The patch of the target that this binder covered was a mixed one: two helices' worth of greasy and acidic side chains, the edge of a strand, and a loop carrying an exposed tryptophan. The target was a glutaredoxin, and the binder was a nanobody, a single antibody domain that reaches out with three loops, CDR1 to CDR3. Residue numbers simply count along each chain as shown, not by an antibody scheme.

Target sequence: MSDVQEFIRETVTQHPVVLFMKGTAQFPQCGFSGKAIQILKSCGVKKLVTVNVLEDDEVRQGIKEFSSWPTIPQLYVAGEFIGGSDIMNEMNESGELKTLLEQSGATA

Starting binder, our first template: EVQLVESGGGLVQTGDSLRLSCAASGSTFNINFMAWFRQAPGKQRELVARVFRGGLALYADFAKVRFTISRDTAKQTVYLQMSSLRPEDTAVYYCAVLAGPGRYWGQGTQVTVSS

A model of the two together, with the target as the first chain:
């Protein structure tokens, strides 16, 4: 396991909700990352950890390999890769995402 | 492209159990989630349950008690164990998978629950 894969694994397992995104929660650098942040806020997330992939090319490539998912953003809940912007939107519209986030303790 | 083969539907009586299966093949990407949706006559398609690669499962409220989703990653197969079936569970049940950026759907299998 490479150093970057271990960093990613530790990050997603040690925090209830992790979003790998372009930019920061305050200043998203991509429309998809901005939408992901808006969706998470609308679900009442309190303990969101974000990782800005634009700051580290090894993390940017590493997260795509880690999830076998080619795009950013990427949402992790309780160590599980959930999906990107489209999946987050679908699960938000169904109410599934809010349920998942509450189960993880991220909304407390 | 990804091919989905569904099986296990049929006509059963209220209170019976039924197990649906869906095998996925042909994917060049790892399968992220596998899911079951259903569509009753005159209604919109709705989520029944979703299971992620690591085994995390989410259920619709109506399914939480009576249905269990599971997957066998080695066989790329998802199952839906349905118990205590009711007439309102009558629907076409669809398998869905996410493989890379692509969403794929099965042809659907009919479940009919008579009183």
């Amino acid at each position: 396991m490479s150093d970057v894969q271990e960093f990613i694994r530790e990050t997603v397992t040690q925090h209830p909700v992790v979003l790998f995104m372009k930019g920061t929660a305050q200043f998203p650098q991509c429309g998809f990352s901005g939408k992901a942040i808006q969706i998470l806020k609308s679900c009442g997330v309190k303990k969101l950890v974000t990782v800005n992939v634009l700051e580290d090319d090894e993390v940017r490539q590493g997260i795509k390999e880690f999830s076998s998912w080619p795009t950013i953003p990427q949402l992790y809940v309780a160590g599980e890769f959930i999906g990107g912007s489209d999946i987050m939107n679908e699960m938000n519209e169904s109410g599934e995402l809010k349920t998942l986030l509450e189960q993880s303790g991220a909304t407390a | 492209e990804v091919q989905l083969v569904e099986s296990g539907g049929g006509l059963v009586q209220t209170g019976d159990s039924l197990r649906l299966s869906c095998a996925a093949s042909g994917s060049t990407f790892n399968i992220n989630f596998m899911a079951w949706f259903r569509q009753a006559p005159g209604k919109q398609r709705e989520l029944v349950a979703r299971v992620f690669r690591g085994g995390l499962a989410l259920y619709a409220d109506f399914a939480k008690v009576r249905f269990t989703i599971s997957r066998d990653t080695a066989k790329q197969t998802v199952y839906l164990q349905m118990s205590s079936l009711r007439p309102e569970d009558t629907a076409v049940y669809y398998c869905a998978v996410l493989a890379g950026p692509g969403r794929y759907w099965g042809q659907g299998t009919q479940v009919t629950v008579s009183s």

On the target, the strand gave E80, F81 and I82, the loop gave S68, W69 and P70, and the helical parts gave I87, E90, M91, E96 and L100. The binder met the acids with two arginines: R50 formed salt bridges with E90 and E96, and R103 formed one with E90. Its greasy side chains covered the rest. F33 sat against I87, F52 against E80, I82 and M91, L56 against E80 and L100, L58 against E96, and L98 against W69 and I87. N30 hydrogen-bonded to S68, and the backbone of G54 to E80.

Every structure and every verdict on binding here came out of a computer; nothing was measured at the bench.

## Trial 1

The first trial combined N30Y/F33Y in CDR1 with F52I in CDR2. Predicted binding was far weaker, so the template stayed as it was. In the template, N30 hydrogen-bonded to the target's S68, F33 covered I87, and F52 filled the space beside E80, I82 and M91. With the three mutations, the model could not settle on a placement, so no new contacts could be read. Isoleucine lacks phenylalanine's broad ring, which may have cost cover at position 52, but the trial could not separate the three changes.

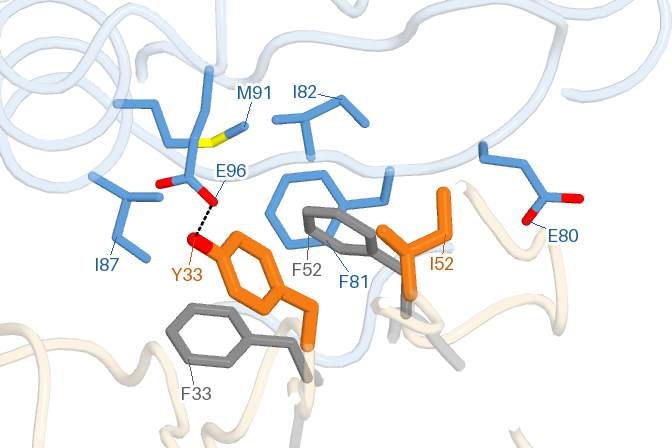
F52I and F33Y near the target's E80, I82, I87 and M91, with the old side chains in gray, the new ones in orange and the target's residues in blue. Here and below, any dashes link polar atoms that lie close in one sampled model; the description keeps to bonds found in a majority of the models.

## Trial 2

Next came R50K/F52L, both in CDR2. The pair was strongly disfavored by the calculation, and the template was kept. R50 had bridged the target's E90 and E96, while F52 lay over E80, I82 and M91. Lysine keeps the positive charge, so charge alone did not rescue the design. Leucine, like isoleucine before it, has no aromatic ring, and that may have hurt. Again the binder's position was uncertain, and the blame could not be divided.

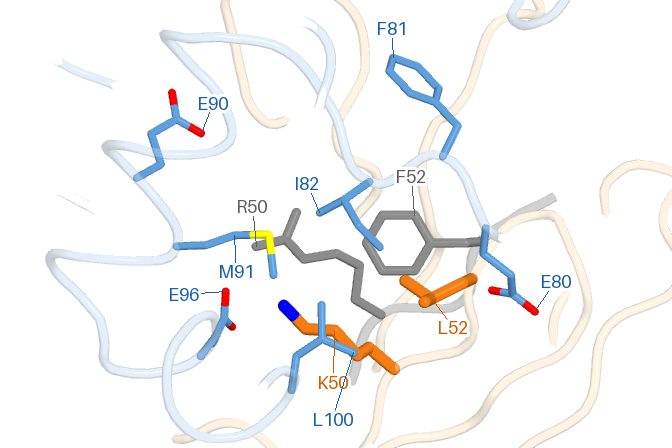
R50K and F52L beside the target's E80, I82, E90, M91 and E96.

## Trial 3

This trial joined F52V in CDR2 to G100E at the tip of CDR3. It was expected to be a much weaker binder, and the template did not change. F52 had its usual three neighbors on the target, E80, I82 and M91; G100 only grazed W69. Valine is much smaller than phenylalanine and probably covered less of that surface. What the new glutamate did remained unknown, because the prediction gave no reliable placement.

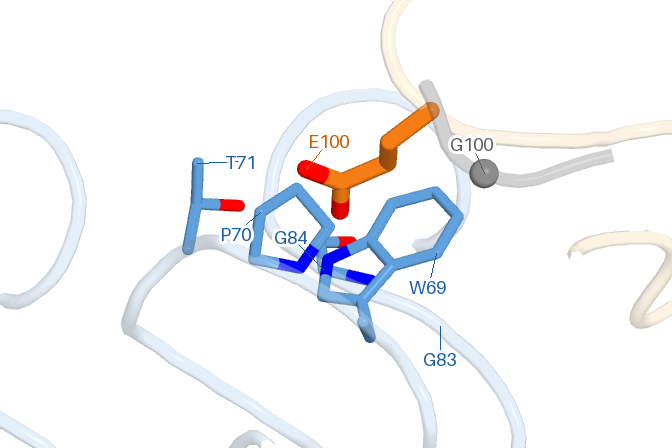
G100E laid onto the earlier design's pose, near the target's W69, P70 and T71.

## Trial 4

Here both arginines changed at once: R50Y in CDR2 and R103K in CDR3. Predicted binding fell a long way, and the template stood. R50 had paired with the target's E90 and E96, and R103 with E90. Tyrosine carries no positive charge, so losing the bridges from position 50 is a plausible reason. R103K kept its charge, and its share of the loss could not be told, since the modelled complex was not dependable.

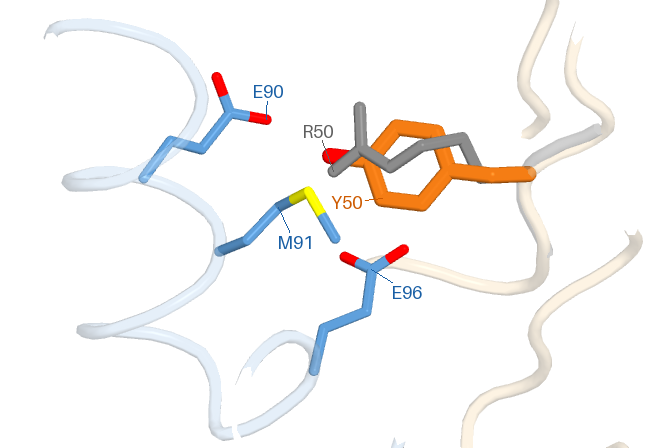
R50Y laid onto the earlier design's pose, near the target's E90, M91 and E96.

## Trial 5

Trial 5 spread across two loops, with F33Y in CDR1 and L98F/R103N in CDR3. The calculation disfavored it heavily, and we went back to the same template. Before the change, F33 and L98 both leaned on the target's I87, L98 also touched W69, and R103 bridged E90. Asparagine is uncharged and could not have kept that salt bridge, which may be part of the answer. The two aromatic changes came along with it, and no trustworthy pose showed where they went.

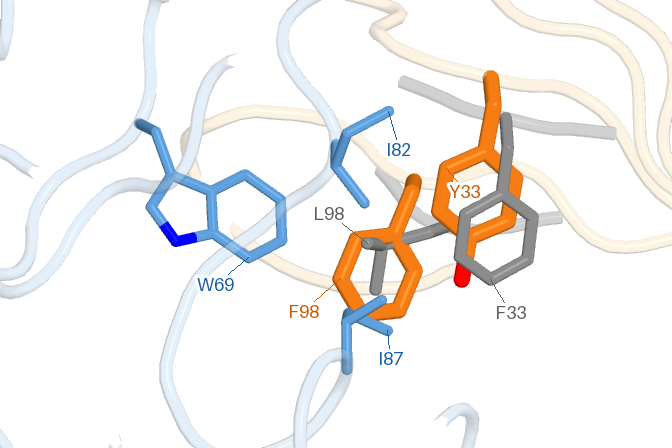
L98F and F33Y around the target's W69, I82 and I87.

## Trial 6

The mutations R53I/G55R moved to the outer part of CDR2. This was expected to be a far weaker binder, so the template remained. R53 had made only light contact with the target's F66, S67, S68 and E80, and G55 had brushed E80. On paper, an arginine at 55 might have suited acidic E80, yet the outcome was poor. One possibility is crowding, since glycine has no side chain and arginine has a long one. The model offered no firm placement to check this.

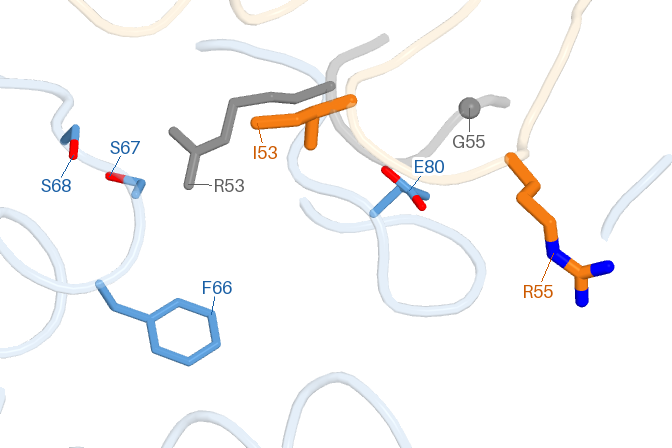
R53I and G55R near the target's F66, S67, S68 and E80.

## Trial 7

The same two positions were tried again as R53T/G55H. Predicted binding was weaker once more, though the drop was less severe than in trial 6, and the template held. The starting contacts were the same light ones: R53 along F66, S67, S68 and E80 of the target, G55 at E80. Histidine is also far bulkier than glycine, so crowding could apply here too. With the pose unsettled, that stayed a guess.

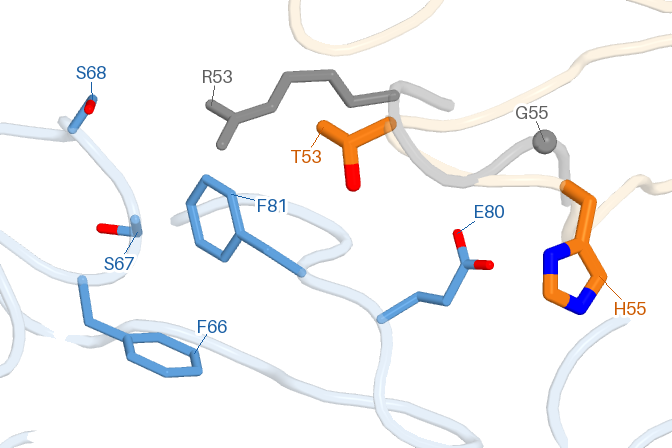
R53T and G55H near the target's S67, S68 and E80.

## Trial 8

This trial touched all three loops: F33Y, F52L and R103P. It came out as a much weaker predicted binder, and nothing was carried forward. The template's F33 sat on the target's I87, F52 on E80, I82 and M91, and R103 in its salt bridge with E90. Proline has no charge to offer E90, a likely cost. But F33Y and F52L had already appeared in failed combinations, and the binder's placement was again too uncertain to apportion the loss.

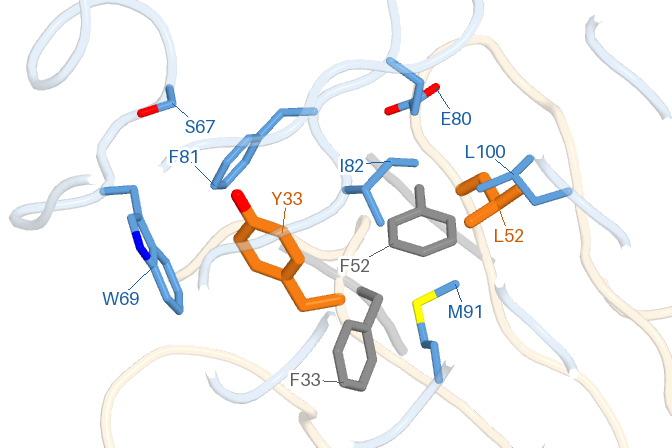
F52L and F33Y laid onto the earlier design's pose, near the target's E80, I82 and M91.

## Trial 9

L56A in CDR2 was paired with P101W in CDR3. The calculation disfavored the pair, by a plain margin, and the template was retained. L56 had lain against the target's E80 and L100, while P101 had skimmed W69 and P70. Alanine is a small stub compared with leucine and probably left L100 less covered. Whether the large tryptophan helped or hurt could not be seen, as no dependable pose emerged.

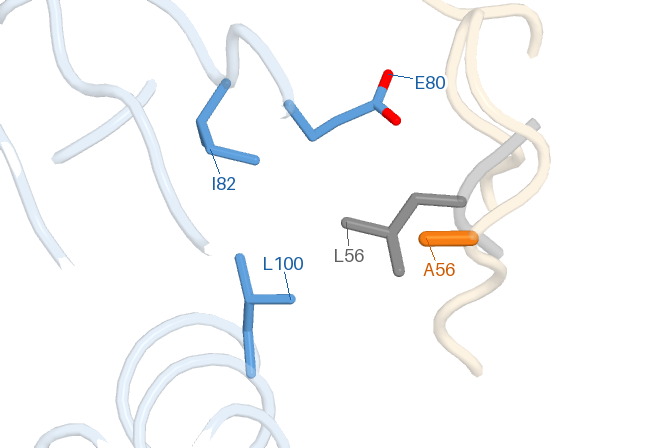
L56A near the target's E80, I82 and L100.

## Trial 10

F29S in CDR1 came together with P101G in CDR3. Predicted binding was stronger, and this design became the new template. The contacts did not explain why. Residue 29 had no steady contact with the target either as phenylalanine or as serine, and residue 101 lightly touched W69 and P70 both before and after. The gain may have come from within the binder itself, but nothing here showed it, and the two mutations were not separated.

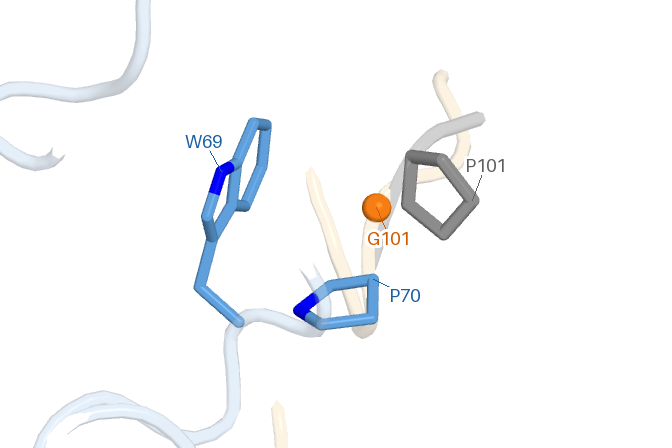
P101G near the target's W69 and P70.

## Trial 11

On the new template, F33L/F52L replaced two phenylalanines with leucines. The result was a far weaker predicted binder, so the trial 10 design stayed in place. F33 had covered the target's I87, and F52 had covered E80, I82 and M91. Leucine is greasy too, so greasiness alone was evidently not enough; the missing aromatic rings are the likelier reason. Which position mattered more remained open, with no reliable pose to consult.

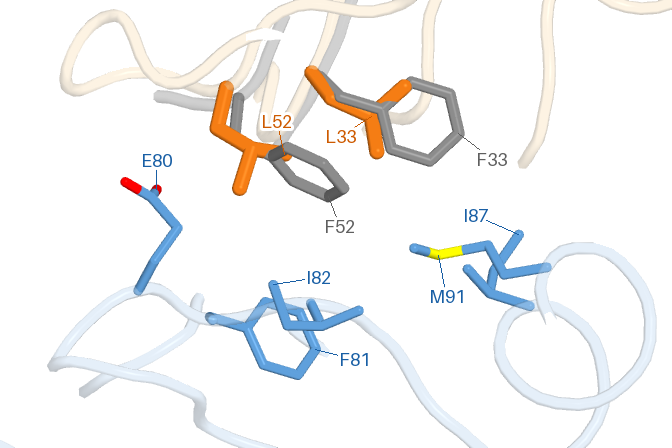
F52L and F33L laid onto the earlier design's pose, near the target's E80, I82, I87 and M91.

## Trial 12

L58T, late in CDR2, was tried on its own. It was strongly favored by the calculation and became the new template. L58 had rested against the target's E96 and L100. T58 kept both neighbors, added M91, and formed a hydrogen bond to E96. Threonine is polar enough to suit an acid, which leucine is not, and that is the simplest reading of the gain. Nearby, the binder's L47 now touched S94, and the backbones of the binder's D61 and the target's S94 hydrogen-bonded. Since this was a single mutation, the predicted gain belonged to it.

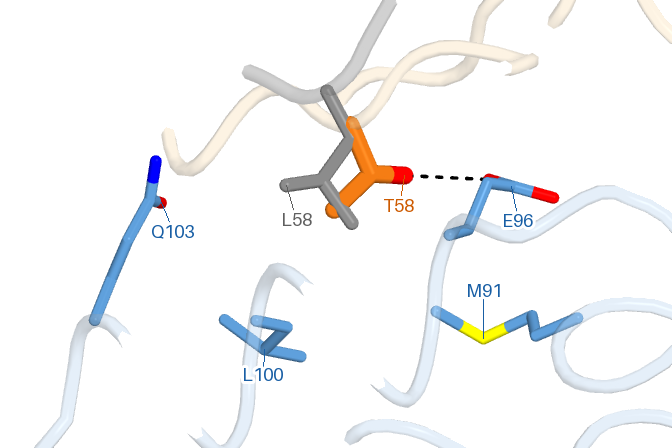
L58T near the target's M91, E96 and L100.

## Trial 13

Three neighbors in CDR3 changed together: A99N/G100S/G101S. Predicted binding was stronger again, and the triple mutant became the template. N99 now grazed the target's W69, where A99 had touched nothing steadily. S100 rested on W69, where G100 had only brushed S68. S101 lost the light touch that G101 had on W69 and P70. In CDR1, N30 settled against S68, and the side chain of N32 left W69 and hydrogen-bonded to the backbone of I82. The added side chain at 100 may have helped cover W69, but the three mutations shared the credit.

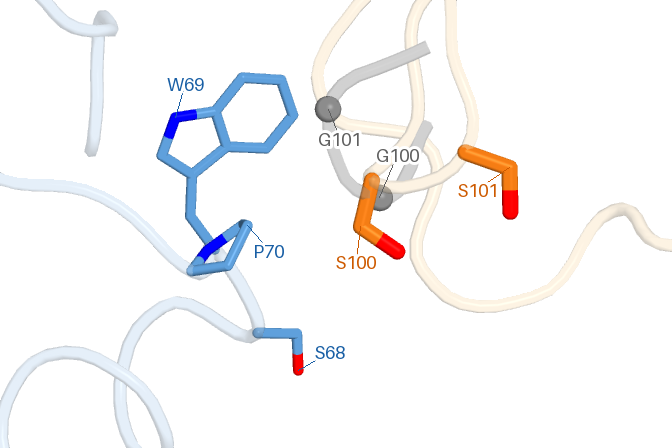
G100S and G101S near the target's S68, W69 and P70.

## Trial 14

F52M in CDR2 was combined with L98Y in CDR3. The pair was expected to bind far more weakly, and the template was unchanged. This time the pose was readable. M52 kept the target's I82 but lost E80 and M91. Y98 held on to W69 and I87 and even gained a hydrogen bond to D86, while the binder's N32 touched W69. The clearest loss was at 52, where methionine's flexible, ringless chain may have been a poor substitute, although the pairing left some doubt.

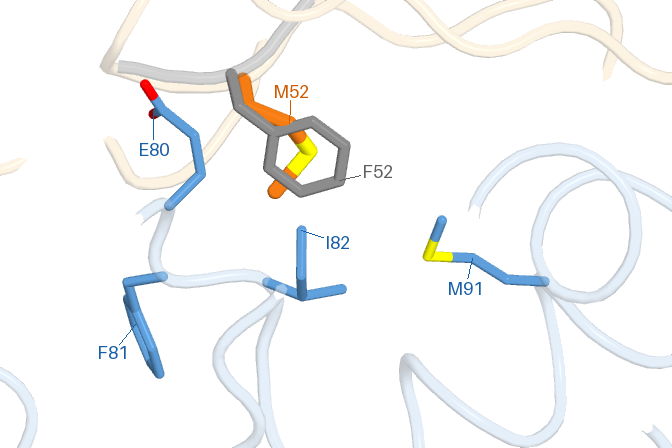
F52M near the target's E80, I82 and M91.

## Trial 15

R53N/G55Y in CDR2 joined L98V in CDR3. Predicted binding was plainly weaker, and the template was kept. In the template, the side chain of R53 hydrogen-bonded to the backbone of the target's S67; N53 instead used its own backbone to bond to E80. Y55 still only brushed E80, as G55 had. V98 kept W69 but lost I87, as a shorter side chain might. The binder's K64 also lost its hydrogen bond to T99. No single change could be blamed.

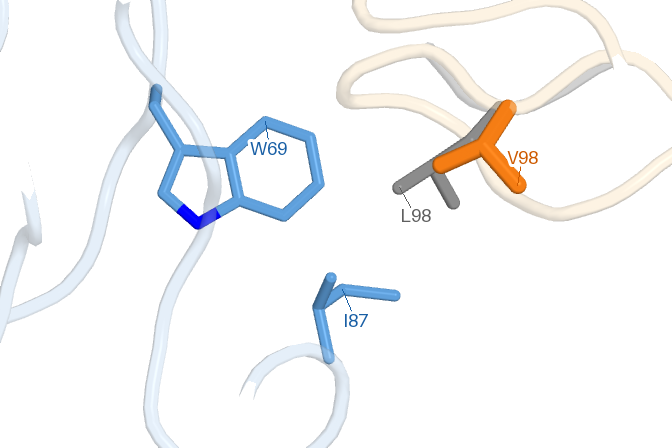
L98V near the target's W69 and I87.

## Trial 16

The last trial was a single mutation, R50A in CDR2. It was heavily disfavored by the calculation, so the template survived. R50 had bridged the target's E90 and E96; A50 had no steady contact at all, and the whole binder shifted. F33 left I87 for M91 and E96, N30 lost S68, and N32 exchanged F81 for W69. Alanine has no charge to hold those acids, the most likely reason for the loss.

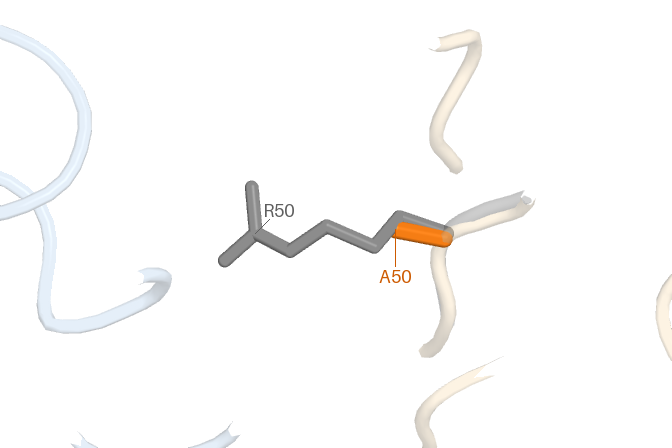
R50A, with the old binder laid onto the new pose; no target residue lies close enough to be drawn.

## Where it ended

The best design was therefore the one from trial 13, carrying F29S/L58T/A99N/G100S/P101S relative to the start. It was predicted to bind far more strongly than the starting nanobody, in a confidently modelled pose.

Final binder: EVQLVESGGGLVQTGDSLRLSCAASGSTSNINFMAWFRQAPGKQRELVARVFRGGLATYADFAKVRFTISRDTAKQTVYLQMSSLRPEDTAVYYCAVLNSSGRYWGQGTQVTVSS

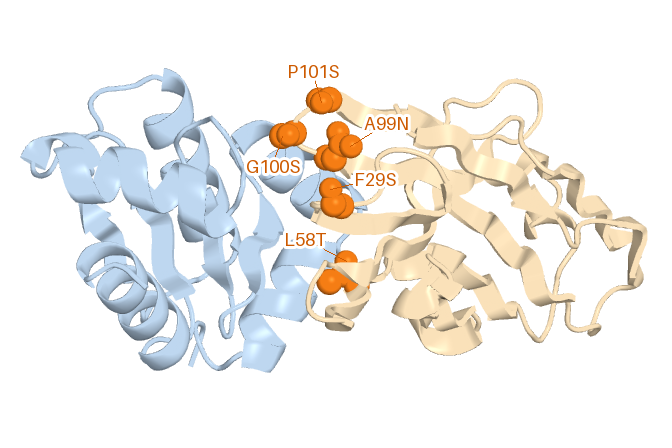
The whole final complex, with the target in pale blue, the binder in pale orange and the side chains that differ from the start as orange spheres.

## What this target wants from a binder

The predictions favored a positive charge facing E90 and E96, and specifically arginine at position 50. Alanine there, tested alone, was costly; lysine and tyrosine also failed, though in company. R103 bridged E90 as well, and every combination that replaced it lost, so keeping it looks prudent.

Next to E96, position 58 favored a small polar side chain that can hydrogen-bond while still touching L100. Threonine over leucine was the clearest gain of all, because it stood alone.

For the greasy surface, the predictions favored phenylalanine at 52, over E80, I82 and M91, and at 33, over I87. Isoleucine, leucine, valine and methionine all failed at 52, and tyrosine and leucine at 33, but always with other mutations. Leucine at 98, touching W69 and I87, and leucine at 56, near L100, are also best left alone, with the same doubt.

At the tip of CDR3, near W69, small polar residues at 99 to 101 were favored as a group, while glutamate at 100 and tryptophan at 101 appeared only in losing combinations. Finally, the predictions advise against replacing R53 and adding bulk at G55: all three pairs tried there lost, even when the new residue seemed suited to E80.